# Side-chain swaps in a minibinder for an ArnR1-like winged helix protein

The target is an ArnR1-like winged helix-turn-helix domain-containing protein from Methanobrevibacter.

Target sequence: MDEKEMYEILGYIKISPYRTETLKAINNELKMPSEIAKEINISTSQVSAALSDLKKKNLVICVNEEVRKGRLYKCTDLGKEILKKI

Starting binder sequence: SEEEEEFEDSIEQFDRLYRKLAAGEAGETDFEIILYLIRRILRVIEEQGDNSPRARRLRRKFAEALRLIREYLEQQ

All structures here are computed models, and the binding outcomes are predictions drawn from them, not measurements.

## Binder helix 1 and the target surface around M32

For E2Q/E6Y/Q13N, the predicted result is better binding. On binder helix 1, Y6 gives up the glutamate's hydrogen bond to target S34 and lies against target M32 and K69, while Q2 settles against target S34. The shorter amide of N13 hydrogen-bonds to the backbone of target K69 instead of to target N64. The swaps cannot be credited separately, and together they form the new parent sequence.

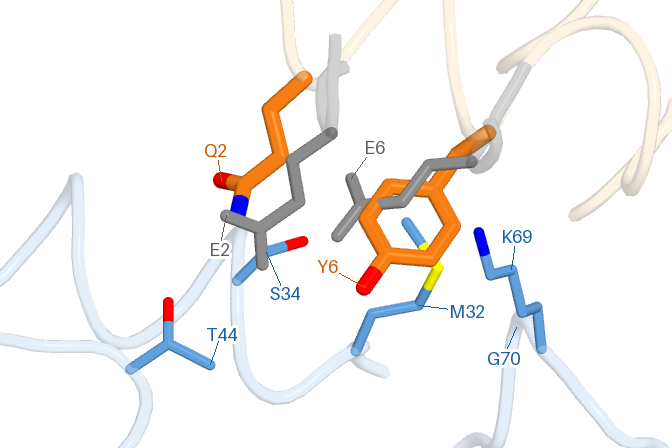
E6Y and E2Q beside target M32, S34, T44, K69 and G70, with old side chains gray, new ones orange and target residues blue. Only one of the repeated predictions is pictured each time, with dashes for its possible hydrogen bonds; the text follows the consensus of the predictions, so the two can differ.

Following Y6D/R40F, predicted binding is enhanced. Binder D6 restores a hydrogen bond to target S34 while still touching target M32. On helix 2, F40 loses the arginine's salt bridge to target E35 but keeps the contact with target M32, whose flexible, nonpolar side chain plausibly suits an aromatic ring. Both swaps are carried forward.

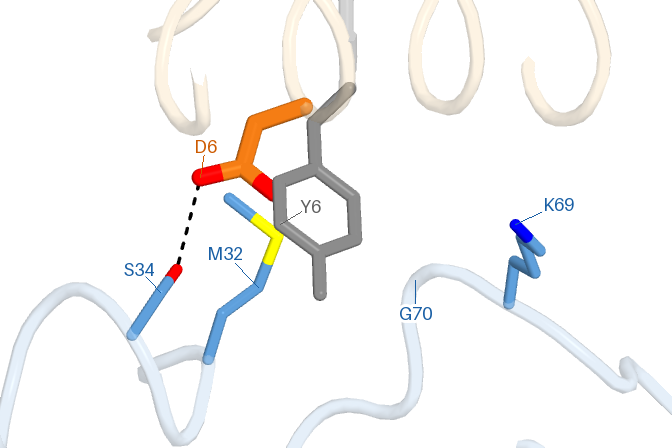
Y6D beside target M32, S34, K69 and G70.

Predicted binding by the D6N/N13F/R16K variant trails far behind that of the parent sequence. The model cannot place this binder reliably, so its contacts are unknown. Removing the charge at binder position 6 or the hydrogen-bonding amide at 13 could be responsible, whereas binder R16 only grazes target V67 to begin with. The parent sequence stays.

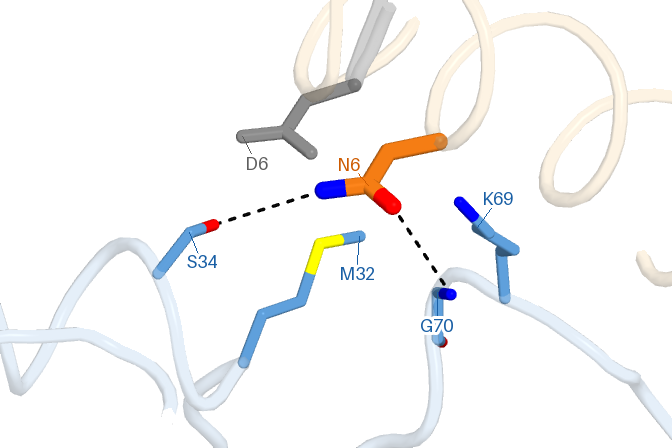
D6N beside target M32, S34, K69 and G70.

## Binder helix 2 and target L30, E35 and L72

The computed verdict on E32I/Y36F is detrimental. Binder I32 cannot replace the glutamate's salt bridge to target K74 and hardly reaches target L30. Binder F36 still rests on target L30, M32 and L72, but lacks the hydroxyl that bonded to target E35. The lost polar contacts may explain the decline, and neither swap is kept.

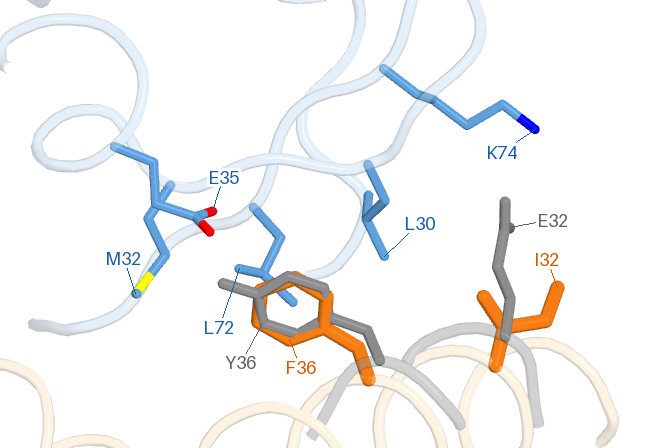
Y36F and E32I beside target L30, M32, E35, L72 and K74.

In silico, Y36A/L37Y/R70A looks like an upgrade. Binder A36 still touches target L30 and L72 but forgoes the hydrogen bond to target E35, so that bond appears dispensable here. Where L37 has no stable contact, binder Y37 lies against target L72 and hydrogen-bonds to target N64 and the backbone of target G70. Binder R39 and E47 gain salt bridges to target E35 and K38, respectively, while A70 on helix 3 stays outside the interface. Less bulk at 36 may let helix 2 seat differently. This variant becomes the parent sequence.

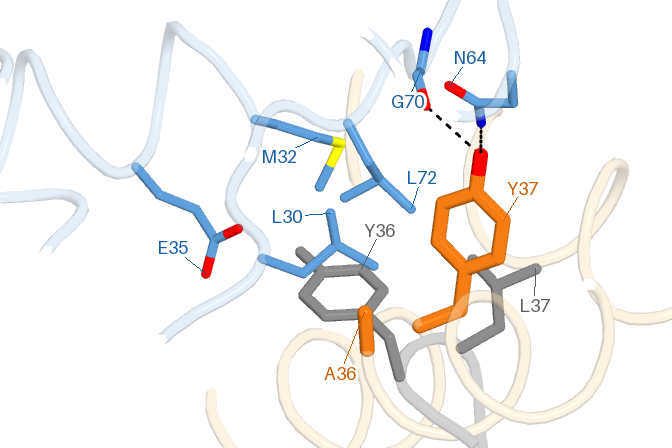
Y36A and L37Y beside target L30, M32, E35, N64, G70 and L72.

Given E3R/F40M, the binder is expected to bind much worse. Binder R3 replaces a salt bridge to target K38 with a close approach of positive charges. Binder M40 keeps the ring's contacts with target M32 and E35 and reaches target L72, but binder I33 and A36 lose touch with that leucine. Repulsion and disturbed packing may both contribute, and the variant is dropped.

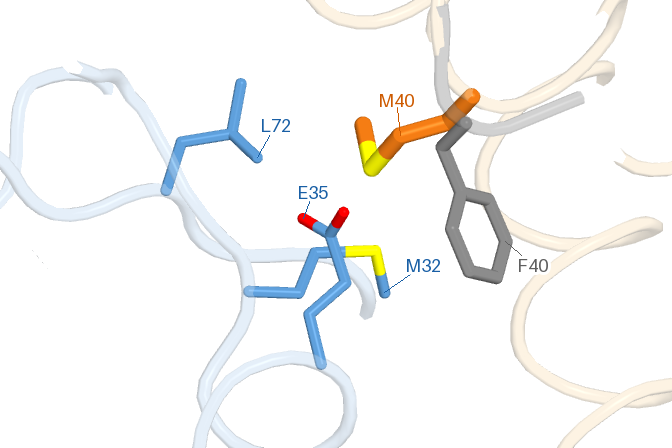
F40M beside target M32, E35 and L72.

## Contacts around target K38, V63 and K69

For N13A/E47Q, the prediction is a sharp deterioration in binding. Binder A13 has no group with which to hydrogen-bond to the backbone of target K69. Binder Q47 retains a hydrogen bond to target K38 but not the charge attraction. Either loss could matter, and the parent sequence stands.

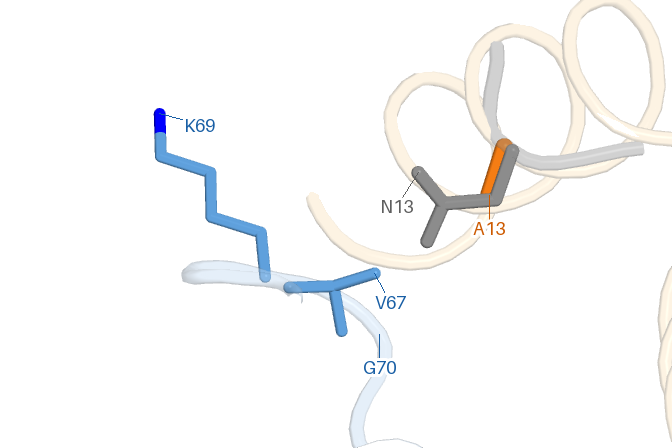
N13A beside target V67, K69 and G70.

Following I33M/R39L, predicted binding is essentially unaltered. Binder M33 preserves the nonpolar contacts with target V63 and L72 and extends to target N64. Binder L39 loses the arginine's bonds to target E35 and the backbone of target L30. The effects may be small or may cancel, and neither swap is adopted.

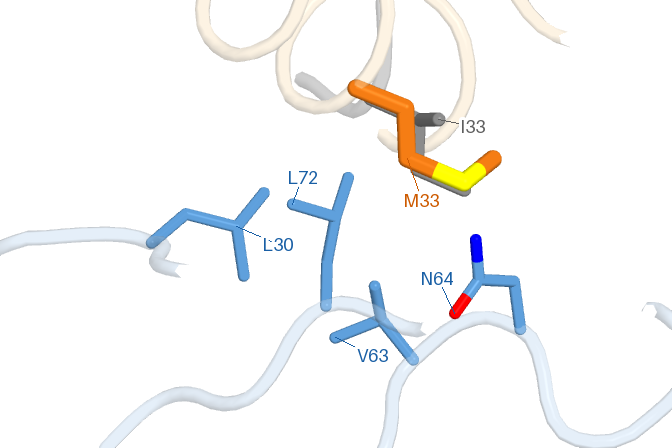
I33M beside target L30, V63, N64 and L72.

Predicted binding by the D9G/I41L variant surpasses that of the parent sequence. Binder D9 rests on target K69, whereas G9 only brushes target K69 and G70. Neither residue at binder position 41 makes a lasting contact. Elsewhere, binder Q2 now meets target P33 and T44, binder E5 meets target K69, and binder E3 loses its salt bridge to target K38. The swapped residues' own contacts do not explain the gain, though removing a side chain may let helix 1 shift. Both swaps are carried forward.

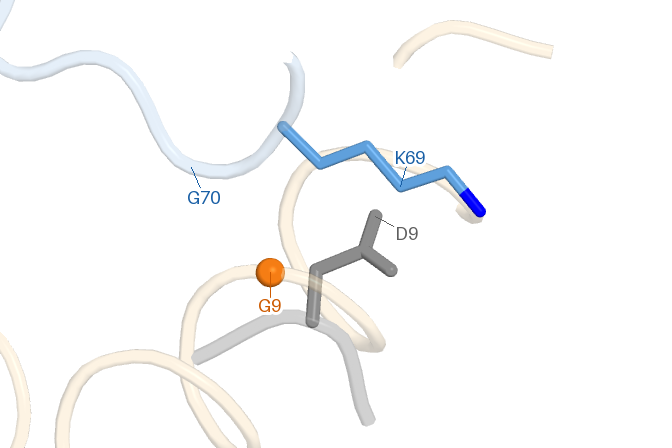
D9G beside target K69 and G70.

## The target loop from N64 to L72 and its neighbors

The computed verdict on Q2E/E5R/Y37R is strongly detrimental. Binder R37 keeps the hydrogen bond to the backbone of target G70 but loses the tyrosine's contacts with target N64 and M32. Binder R5 draws away from target K69, as like charges might, and binder E2 leaves target P33 while gaining a hydrogen bond to target T44. The variant is set aside.

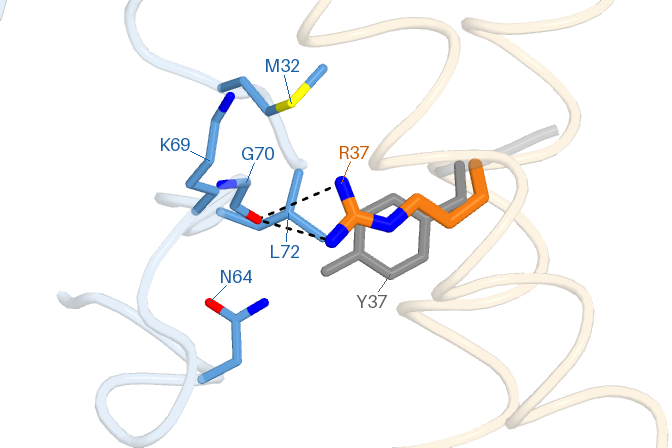
Y37R beside target M32, N64, K69, G70 and L72.

In silico, Q2A/Y37W looks like a major downgrade. Binder W37 retains the contacts with target M32, G70 and L72, but not the hydrogen bond to target N64. Binder A2 touches target T44 and no longer P33. This variant and the previous one both lose the target N64 and P33 contacts, so their importance cannot be separated. The parent sequence is unchanged.

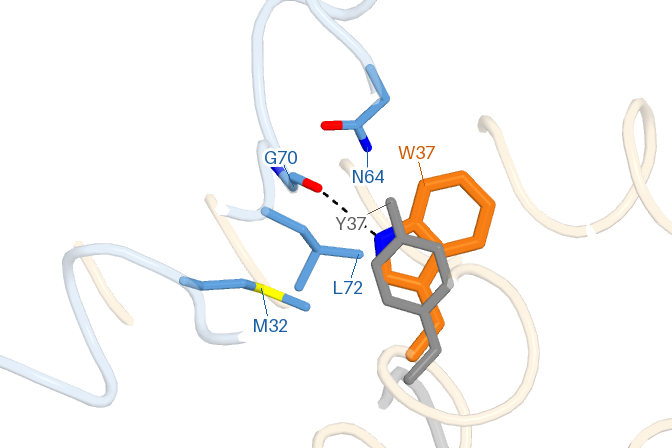
Y37W beside target M32, N64, G70 and L72.

With E3T/E5Y/S10F, the binder will likely bind far worse. Binder F10 turns a glancing contact with target M32 and G70 into a fuller one, but Y5 scarcely reaches target K69 and T3 has no consistent partner. Binder Q2 loses target P33 and T44, and binder D6 loses target M32, suggesting that the added bulk displaces helix 1. None of these swaps is kept.

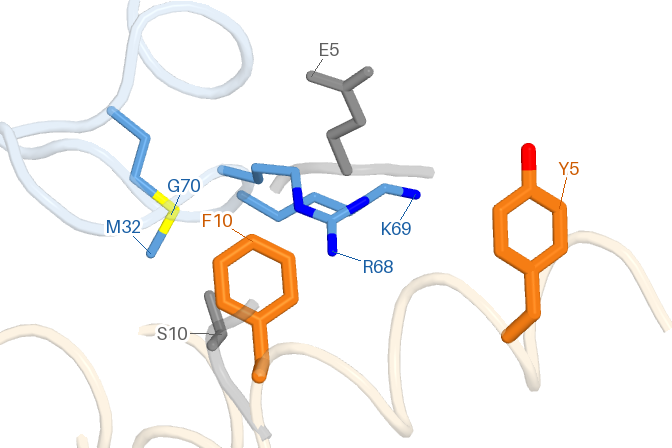
S10F and E5Y beside target M32, R68, K69 and G70.

For Q2S/N13D/I33Y, the predicted result is much weaker binding. Binder D13 still touches target V67 but loses the bond to the backbone of target K69, perhaps because aspartate cannot donate a hydrogen bond as asparagine can. Binder Y33 trades target L72 for L30, binder S2 makes only faint contact, and binder E32 loses its salt bridge to target K74. The parent sequence stays.

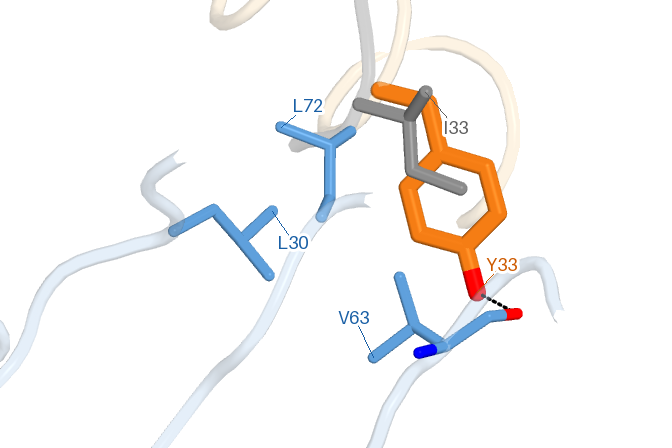
I33Y beside target L30, V63 and L72.

## Target S34 and the surrounding charges

Following D6S/E32Y/E47A, predicted binding is greatly reduced. Binder S6 keeps a hydrogen bond to target S34, but loses the aspartate's bond to that residue's backbone and its contact with target M32. Binder Y32 and A47 give up the salt bridges to target K74 and K38, respectively. Less charge complementarity is a plausible cause, and the variant is dropped.

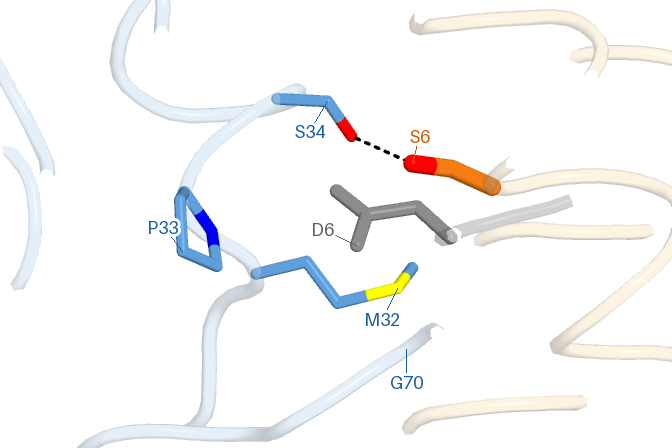
D6S beside target M32, P33, S34 and G70.

Predicted binding by the D6Y/E8R/R39Y variant falls well below that of the parent sequence. Binder Y6 spreads across target M32, P33, S34, T44, K69 and G70 but loses the hydrogen bonds to target S34. Binder Y39 disengages, binder R43 loses its salt bridge to target E35, and position 8 remains outside the interface. Y6 also appears in the first, improved variant, so its effect may depend on context. These swaps are not adopted.

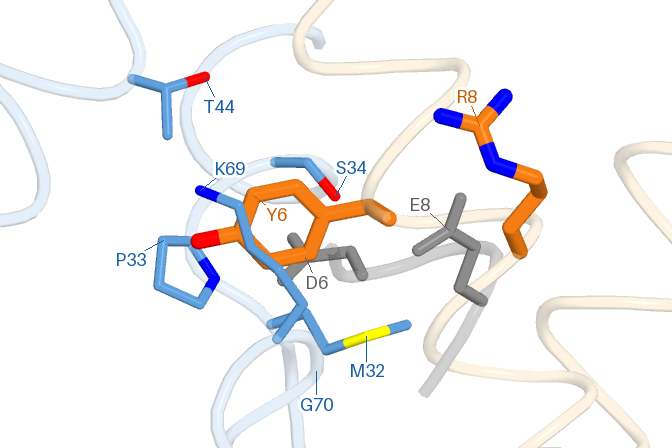
D6Y and E8R beside target M32, P33, S34, T44, K69 and G70.

The computed verdict on E5D/R43K is inconsequential. Binder D5 keeps both the negative charge and the contact with target K69. Binder K43 loses the salt bridge to target E35, and binder Q2 slips off target P33, suggesting that neither contact is essential. The parent sequence is retained.

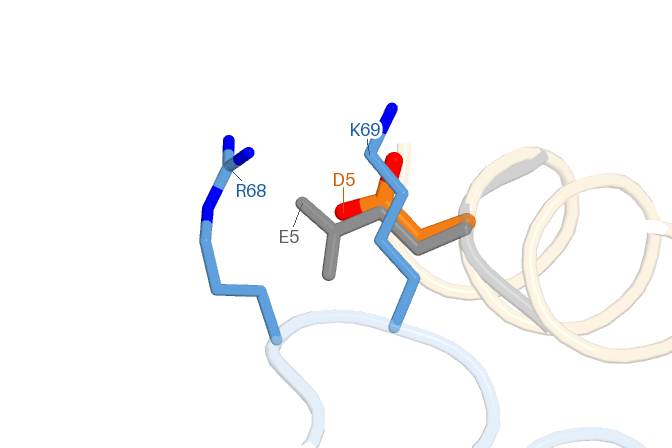
E5D beside target R68 and K69.

## The complete interface

The best design is the D9G/I41L variant, which carries E2Q/E6D/D9G/Q13N/Y36A/L37Y/R40F/I41L/R70A relative to the start. It is predicted to bind far better than the starting binder, and its interface is modeled with confidence.

Final binder sequence: SQEEEDFEGSIENFDRLYRKLAAGEAGETDFEIILAYIRFLLRVIEEQGDNSPRARRLRRKFAEALRLIAEYLEQQ

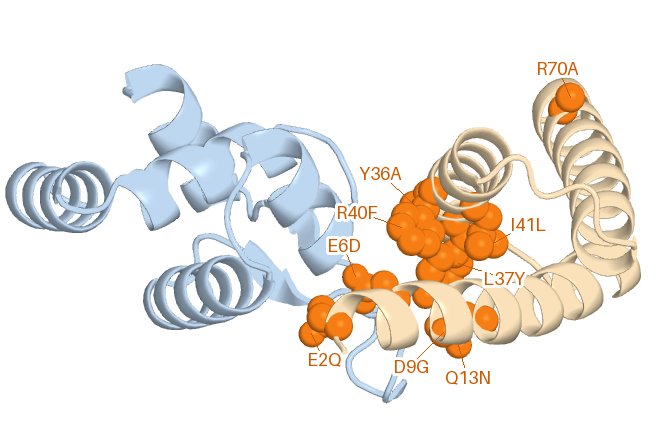
The final complex, with the target pale blue, the binder pale orange and side chains that differ from the start as orange spheres.

Because every variant combines swaps, preferences at single positions are inferences. On binder helix 2, the predictions favor nonpolar coverage of target L30, M32, V63 and L72: isoleucine or possibly methionine at 33, alanine at 36 and phenylalanine at 40. Beside these, they favor tyrosine at 37, which combines a ring with hydrogen bonds to target N64 and G70. Binder E32 and E47 complement target K74 and K38, while the salt bridges from binder R39 and R43 to target E35 seem more negotiable.

On binder helix 1, the predictions favor aspartate at 6 for target S34, asparagine at 13 for the backbone of target K69, glutamine at 2, an acidic residue at 5 and glycine at 9. They argue against positive charges at binder positions 3 and 5 near the target's lysines, aromatic bulk at 10 or 33, and replacements that give up the hydrogen bonds of D6, N13 or Y37.